# Interface mutations in a minibinder against NEURL4

The target was human Neuralized-like protein 4 (NEURL4).

Target sequence: TLEFLENHGKNILLSNGNRTATRVASYNQGIVVINQPLVPQLLVQVRIDFLNRQWTSSLVLGVITCAPERLNFPASACALKRAAWLLRGRGVFHNGLKICEKFGPNLDTCPEGTILGLRLDSSGGLHLHVNGVDQGVAVPDVPQPCHALVDLYGQCEQVTIVNP

Starting binder sequence: SKEEDLFKHAEELAKLALEMLEKGDYIMAAQYYLMAAEDALEAGNPELAFEYARKAIELAKKSGNEEVLEEAEELLEKIKEEL

Structure prediction before any mutation:
């Protein structure tokens, strides 16, 4: 069963059988990781439950390839300098640096209720899904094993894992 | 070299900081400048690290976010030990 790992950002409270993550303070310290590595048959989906529009930027979505159970997370996913591929705004980032200016929709504008999905294809390509629609390959060759990551940053205060 | 890679990384982070500043996200801009400062310090360039940290403090103050400001001030104090 898909759940968020108990190892998470300091401002996260897990609930709903560890399928819901809430950022209960500040704007950061909101990194959560899915408990199972991505495999080609697995679509990991989260729904944006609550947004706070006082912030300009919103959640970050992506994958990490290092073991997540005992990792010390930085305050924000943008500070992950190793083993990370991230989607932020309209950009794709690898280890903190932008590698693609524009992929898919702007995550900073996704409203409450949006369902965001991640999966690997058979070639190791990372796909983003938005409300069930495949946006294509964001990253062509992600090392495995990798785990899906969400940073409840800025606007994003709560997400819930949902079944496809 | 490692130092050359860190210096180049710091420059790219500073570019990201400017992008976020143009969008009006002062918190994210300050965070990118802090990351750039950390890389510049690790690269052996504490003068550049100091410049980036000062920019982060300025943007943190403009944001009104005390947590980001404390982070920036703490890093500046660490950088001063290397100057």
């Amino acid at each position: 069963t898909l759940e968020f790992l108990e190892n998470h950002g300091k401002n996260i409270l897990l609930s709903n059988g560890n399928r819901t993550a809430t950022r209960v303070a500040s704007y950061n310290q909101g990194i959560v990781v899915i408990n199972q590595p991505l495999v080609p048959q697995l679509l990991v989906q989260v729904r944006i439950d609550f947004l706070n529009r006082q912030w300009t930027s919103s959640l970050v979505l992506g994958v990490i390839t290092c073991a997540p159970e005992r990792l010390n997370f930085p305050a924000s996913a943008c500070a992950l300098k190793r083993a990370a591929w991230l989607l932020r705004g309209r950009g794709v980032f690898h280890n903190g640096l932008k590698i693609c200016e524009k992929f898919g929709p702007n995550l900073d504008t996704c409203p409450e209720g949006t369902i965001l999905g991640l999966r690997l294809d058979s070639s190791g390509g990372l796909h983003l899904h938005v409300n069930g629609v495949d946006q294509g390959v964001a990253v062509p060759d992600v090392p495995q094993p990798c785990h899906a990551l969400v940073d409840l940053y800025g606007q994003c205060e709560q997400v819930t894992i949902v079944n496809p | 070299s490692k130092e050359e890679d860190l210096f180049k990384h710091a420059e790219e982070l500073a570019k990201l900081a400017l992008e976020m500043l143009e969008k009006g996200d002062y918190i994210m801009a300050a965070q990118y400048y802090l990351m750039a400062a950390e890389d510049a310090l690790e690269a052996g360039n504490p003068e550049l690290a100091f410049e980036y940290a000062r920019k982060a403090i300025e943007l943190a103050k403009k944001s009104g976010n005390e947590e980001v400001l404390e982070e920036a001030e703490e890093l500046l104090e660490k950088i001063k030990e290397e100057l």

All structures and outcomes described here are computational predictions, and none was measured in an experiment.

## The binder's helices around target Leu97, Phe93 and Tyr153

In step 1, once His9→Gln was introduced into the starting binder, the predicted interaction with the target weakened. His9, in binder helix 1, had rested against Leu97 on a target strand, whereas glutamine only grazed target Lys81. Binder Leu16 also shifted from target Phe93 to Leu97, and binder Ile27 lost its contacts with target Tyr27 and Trp55, suggesting that the whole binder sat differently. The mutation was not kept.

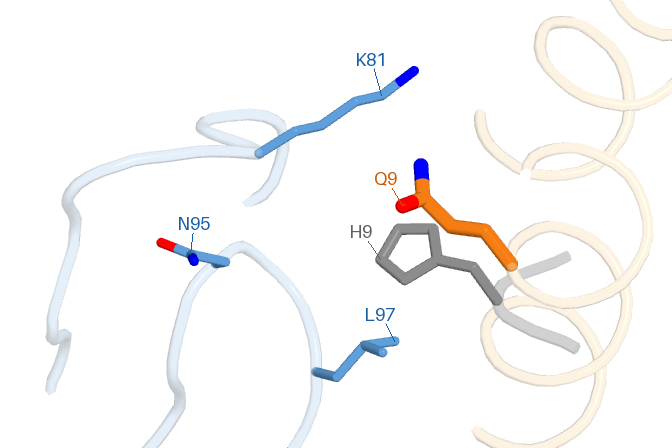
Binder His9→Gln near target Lys81, Asn95 and Leu97, with the old side chain in gray, the new one in orange and target residues in blue. The close-ups each come from a single predicted structure, whose polar contacts are dashed; the text follows the consensus of the predictions, so the two can differ.

Step 2 paired His9→Glu with Val68→Leu, which, judged against the starting design, conferred slightly improved predicted binding. Glu9 lay against target Leu97 as histidine had, and its negative charge may have suited the nearby target Lys81. In binder helix 4, Val68 had touched target Tyr27, but leucine found no lasting contact. The effects of the two mutations could not be separated, and both were carried forward.

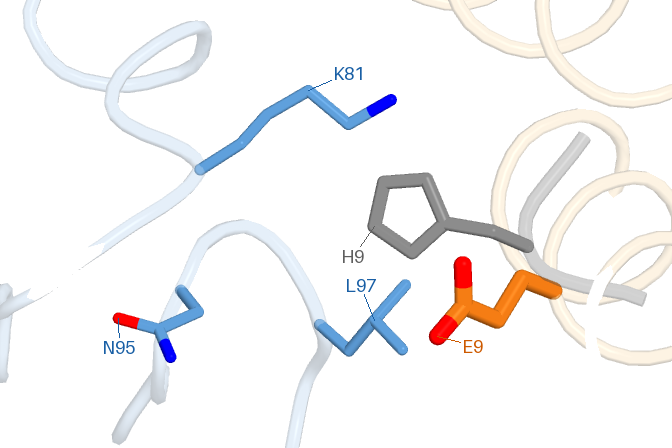
Binder His9→Glu beside target Lys81, Asn95 and Leu97.

Step 3 evaluated Glu9→His with Leu16→Phe, and the verdict was a large predicted loss. Binder Glu9 had met target Leu97, while binder Leu16 had fitted against target Phe93 and Lys98. The mutant could not be placed on the target with confidence. Since the starting design had accommodated His9, crowding by the phenylalanine ring seemed the likelier cause, although it was not tested alone. Both mutations were discarded.

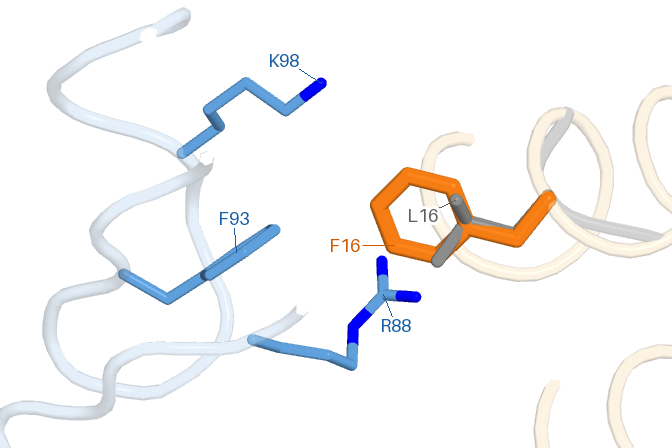
Binder Leu16→Phe with target Arg88, Phe93 and Lys98, the old binder overlaid on the new pose.

Introduced into the best design so far in step 4, Glu9→His and Met28→Phe produced a large loss in predicted binding. Besides changing the residue against target Leu97, this pair altered binder helix 2, where Met28 had leaned on target Tyr153. No reliable bound arrangement emerged. A rigid ring may have fitted poorly where a flexible methionine could adapt, though His9 could also have contributed. Neither mutation was retained.

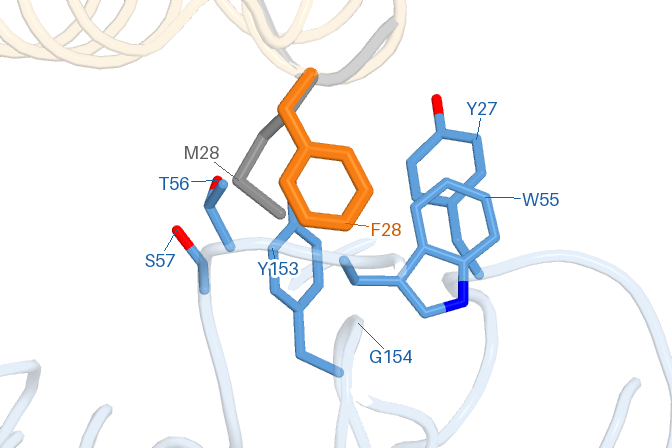
Binder Met28→Phe among target Tyr27, Trp55, Thr56, Ser57 and Tyr153, the old binder overlaid on the new pose.

## The binder's first loop and its flanking helices

Once Asp25→Ser was introduced in step 5, the modelled interaction weakened greatly. Asp25, in the loop between binder helices 1 and 2, had sat against target Thr56 and formed a hydrogen bond with target Ser57. With serine, the binder's position became uncertain. Serine can also form hydrogen bonds, but it is shorter and uncharged, so the site probably depended on the reach or charge of the carboxylate. Asp25 stayed.

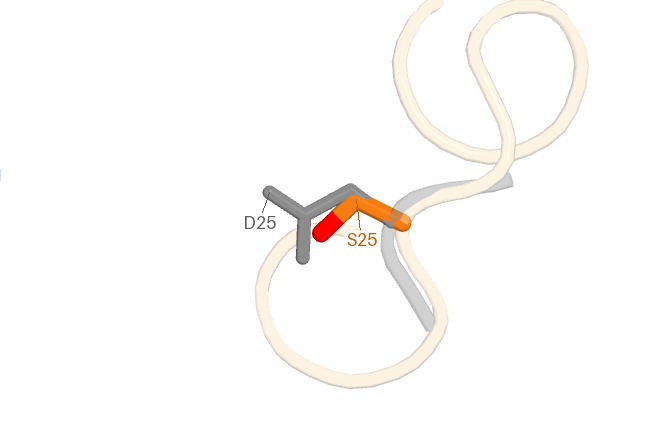
Binder Asp25→Ser, the old binder overlaid on the new pose, with no target residue near enough to be drawn.

In step 6, judged against the best design so far, Met20→Phe conferred sharply diminished predicted binding. Met20, in binder helix 1, had only brushed target Ser57 and Arg88, yet its replacement left no dependable model of the complex. Such light contacts did not explain so large an effect, although a bulky ring might have crowded neighbouring side chains. Methionine was kept.

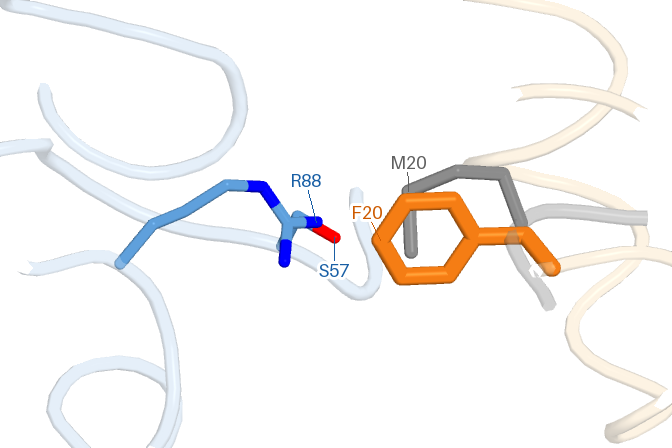
Binder Met20→Phe near target Ser57 and Arg88.

Step 7 assessed Glu12→Leu, and the verdict was a large loss in computed binding. Glu12, also in binder helix 1, had made only glancing contact with target Leu97. Leucine might seem a natural partner for that nonpolar residue, but the mutant had no well-defined position on the target. The contacts offered no clear reason, and the mutation was dropped.

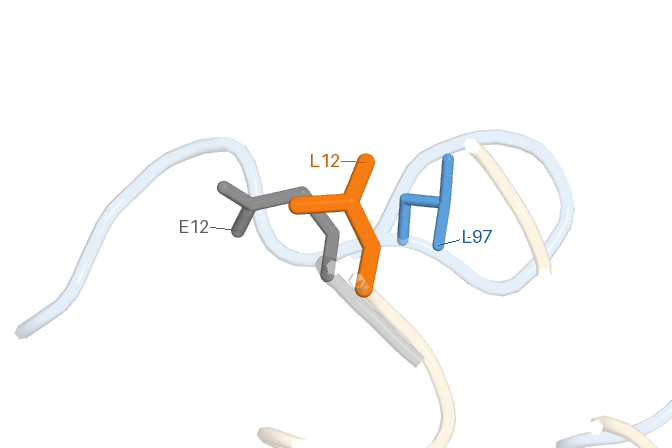
Binder Glu12→Leu beside target Leu97.

Introduced in step 8, Met35→Leu produced a large gain in predicted binding over the best design so far. Both side chains projected from binder helix 2 onto Cys78 and Ala79 in a target loop, so no new partner accounted for the difference. Leucine is branched and has fewer rotatable bonds, and it may have covered this small nonpolar patch at a lower cost in lost flexibility. Leu35 was carried forward with Glu9 and Leu68.

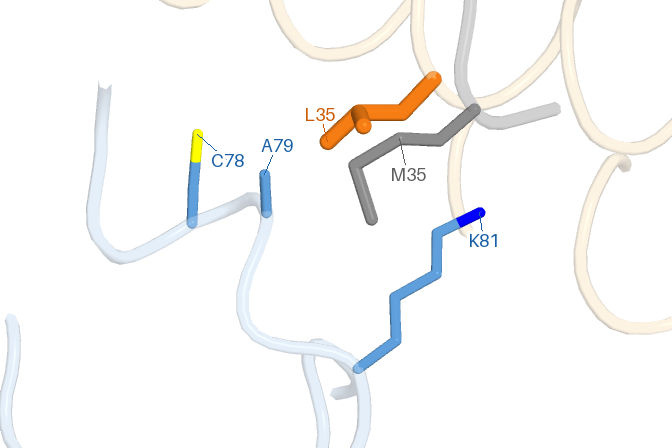
Binder Met35→Leu with target Cys78, Ala79 and Lys81.

## The target loops around Tyr27, Thr56 and Ser76

In step 9, once Glu19→Asp, Asp25→Ser and Gln31→Trp were introduced together, the predicted interaction became far weaker. Binder Glu19 had formed a salt bridge with target Lys98, despite lying near the like-charged target Glu101. Gln31, in binder helix 2, had hydrogen-bonded to target Ser76 and Tyr153 and touched target Cys78.

No trustworthy complex was obtained for the mutant. Asp25→Ser, which replaced the partner of target Thr56 and Ser57, had already been damaging alone and may have been sufficient here. The effects of the shorter acid and the bulky tryptophan therefore remained unresolved, and all three mutations were set aside.

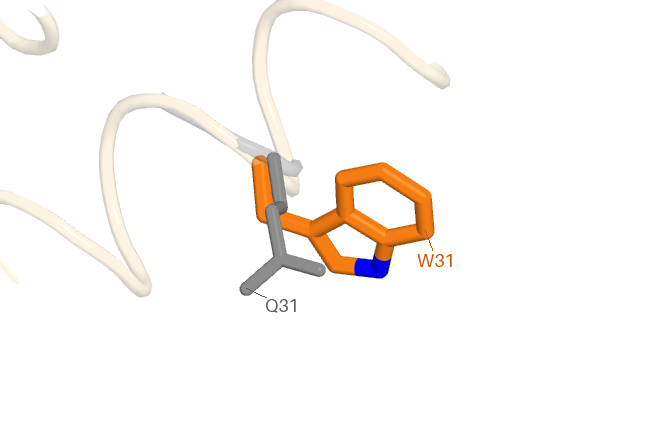
Binder Gln31→Trp, the old binder overlaid on the new pose, with no target residue within drawing range.

Step 10 combined Asp25→Thr, Ile27→Val and Leu35→Trp, which conferred much poorer predicted binding than that of the best design so far. Binder Asp25 had engaged target Thr56 and Ser57, binder Ile27 had lain against target Tyr27 and Trp55, and binder Leu35 had covered target Cys78 and Ala79. The mutant's placement was too uncertain for new contacts to be assigned. Removing the carboxylate, shortening the side chain at 27 or overfilling the space at 35 could each have contributed. None was kept.

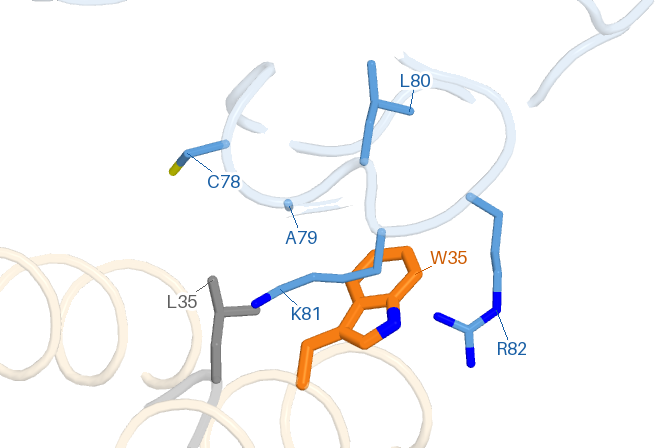
Binder Leu35→Trp with target Cys78, Ala79, Leu80, Lys81 and Arg82.

Step 11 evaluated Leu13→Phe, Ile27→Leu and Gln31→Glu, and the verdict was a predicted gain. In binder helix 1, Leu13 had touched only target Leu97, whereas the larger phenylalanine also reached target Lys81 and Gly96. Leu27 preserved the packing against target Tyr27 and Trp55. Glu31 retained target Ser76 and Cys78 as partners but traded the hydrogen bond with target Tyr153 for one with Tyr27, against which it also packed.

Elsewhere, binder Met28 exchanged target Cys78 for Arg88, and binder Glu67 lost its hydrogen bond to target Ser26. Broader packing at position 13 and a carboxylate suited to hydroxyl donors at 31 were both plausible benefits, but neither was isolated. All three mutations were carried forward.

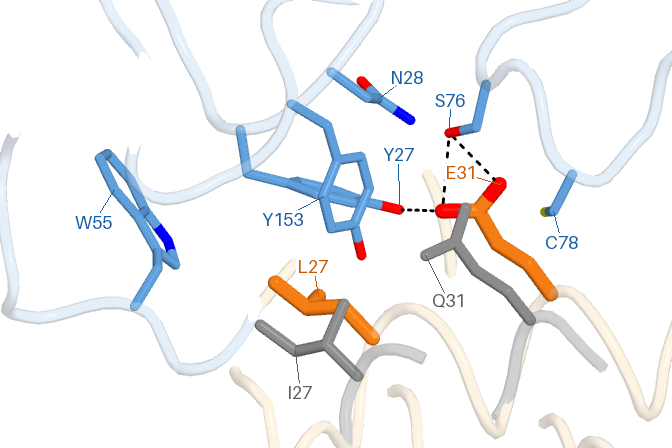
Binder Gln31→Glu and Ile27→Leu among target Tyr27, Asn28, Trp55, Ser76, Cys78 and Tyr153.

Introduced into the best design so far in step 12, Lys23→Thr and Gly24→Thr produced essentially no net change in predicted binding. Lys23, at the end of binder helix 1, had formed a salt bridge with target Asp108, and Gly24 had made a backbone hydrogen bond with target Thr56. Both threonines merely skimmed Thr56, while binder Glu31 switched a hydrogen bond from target Tyr27 to Tyr153. The lost interactions apparently contributed little or were offset. Lys23 and Gly24 remained.

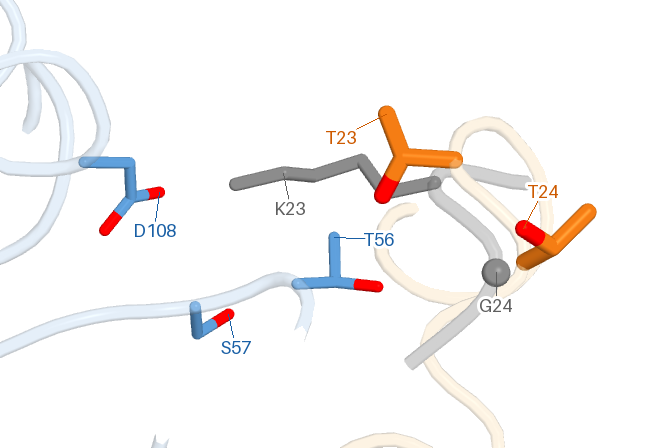
Binder Lys23→Thr and Gly24→Thr near target Thr56, Ser57 and Asp108.

Once Phe13→Thr, Leu27→Arg and Glu31→Leu were introduced in step 13, the modelled interaction weakened severely, and no convincing binding mode remained. Threonine removed the ring that had spanned target Lys81, Gly96 and Leu97. Arginine put a charge where leucine had met target Tyr27 and Trp55, and a leucine side chain at 31 could not hydrogen-bond to target Tyr27 or Ser76. Any of these changes might have been responsible, and all were discarded.

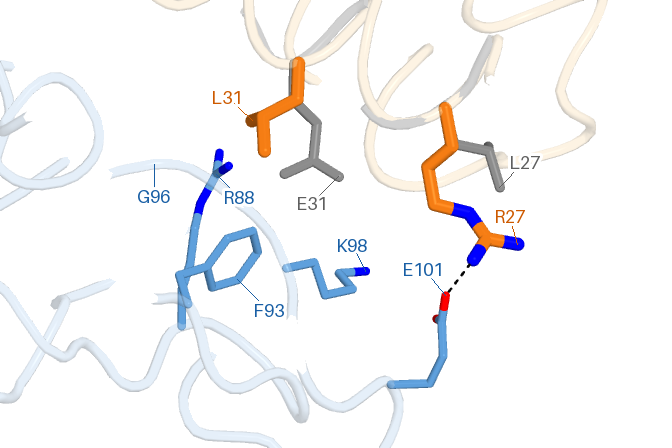
Binder Glu31→Leu and Leu27→Arg with target Arg88, Phe93, Gly96, Lys98 and Glu101, the old binder overlaid on the new pose.

In step 14, judged against the best design so far, Glu31→Phe conferred greatly diminished predicted binding. The ring settled against target Ser76, Cys78 and Ala79, but the hydrogen bonds to target Tyr27 and Ser76 disappeared, as did the packing against Tyr27. Binder Met28 also moved from target Arg88 back to Cys78. This single mutation suggested that nonpolar bulk could not replace a polar side chain among these hydroxyl groups. Glu31 was retained.

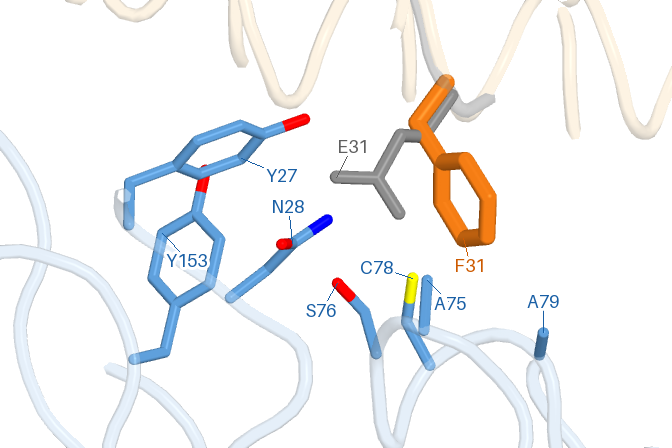
Binder Glu31→Phe among target Tyr27, Ser76, Cys78, Ala79 and Tyr153.

## The interface as a whole

The best design overall was that of step 11, which was predicted to bind far better than the starting design. It carried His9→Glu, Leu13→Phe, Ile27→Leu, Gln31→Glu, Met35→Leu and Val68→Leu, and its interface was modelled with confidence.

Final binder sequence: SKEEDLFKEAEEFAKLALEMLEKGDYLMAAEYYLLAAEDALEAGNPELAFEYARKAIELAKKSGNEELLEEAEELLEKIKEEL

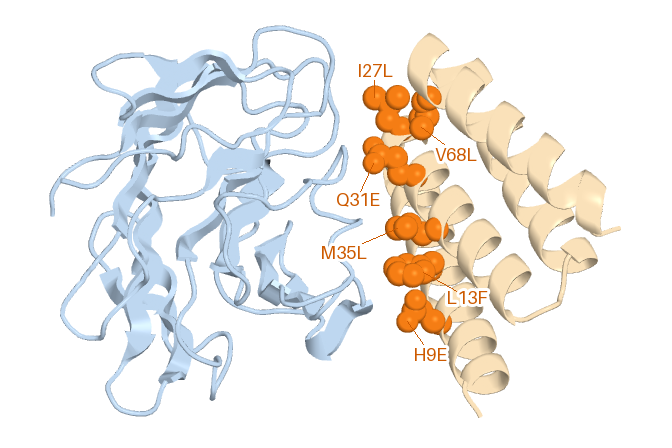
The whole final complex, with the target in pale blue, the binder in pale orange and side chains that differ from the start as orange spheres.

Along binder helix 1, the predictions favored nonpolar side chains facing the target's strands, with Phe13 against target Leu97 and Leu16 against target Phe93 and Lys98. Acidic binder residues complemented the target's lysines: Glu9 and Asp39 paired with Lys81, and Glu19 with Lys98. In the binder loop, aspartate was the preferred residue at 25, opposite target Thr56 and Ser57, while positions 23 and 24 tolerated threonine.

Along binder helix 2, the predictions favored an aliphatic residue at 27 against target Tyr27 and Trp55, a hydrogen-bonding glutamate or glutamine at 31 beside target Ser76, and leucine over methionine at 35 against target Ala79. Binder Met28 and Tyr32 added packing around target Arg88, although Tyr32, like Asp39, was never varied.

The clearest binder changes to avoid, each unfavorable on its own in the predictions, were glutamine at 9, leucine at 12, serine at 25 and phenylalanine at 20 or 31. Large aromatic residues at 16, 28 and 35 also appeared in variants predicted to bind far worse, but only alongside other mutations, so the case against them was less certain.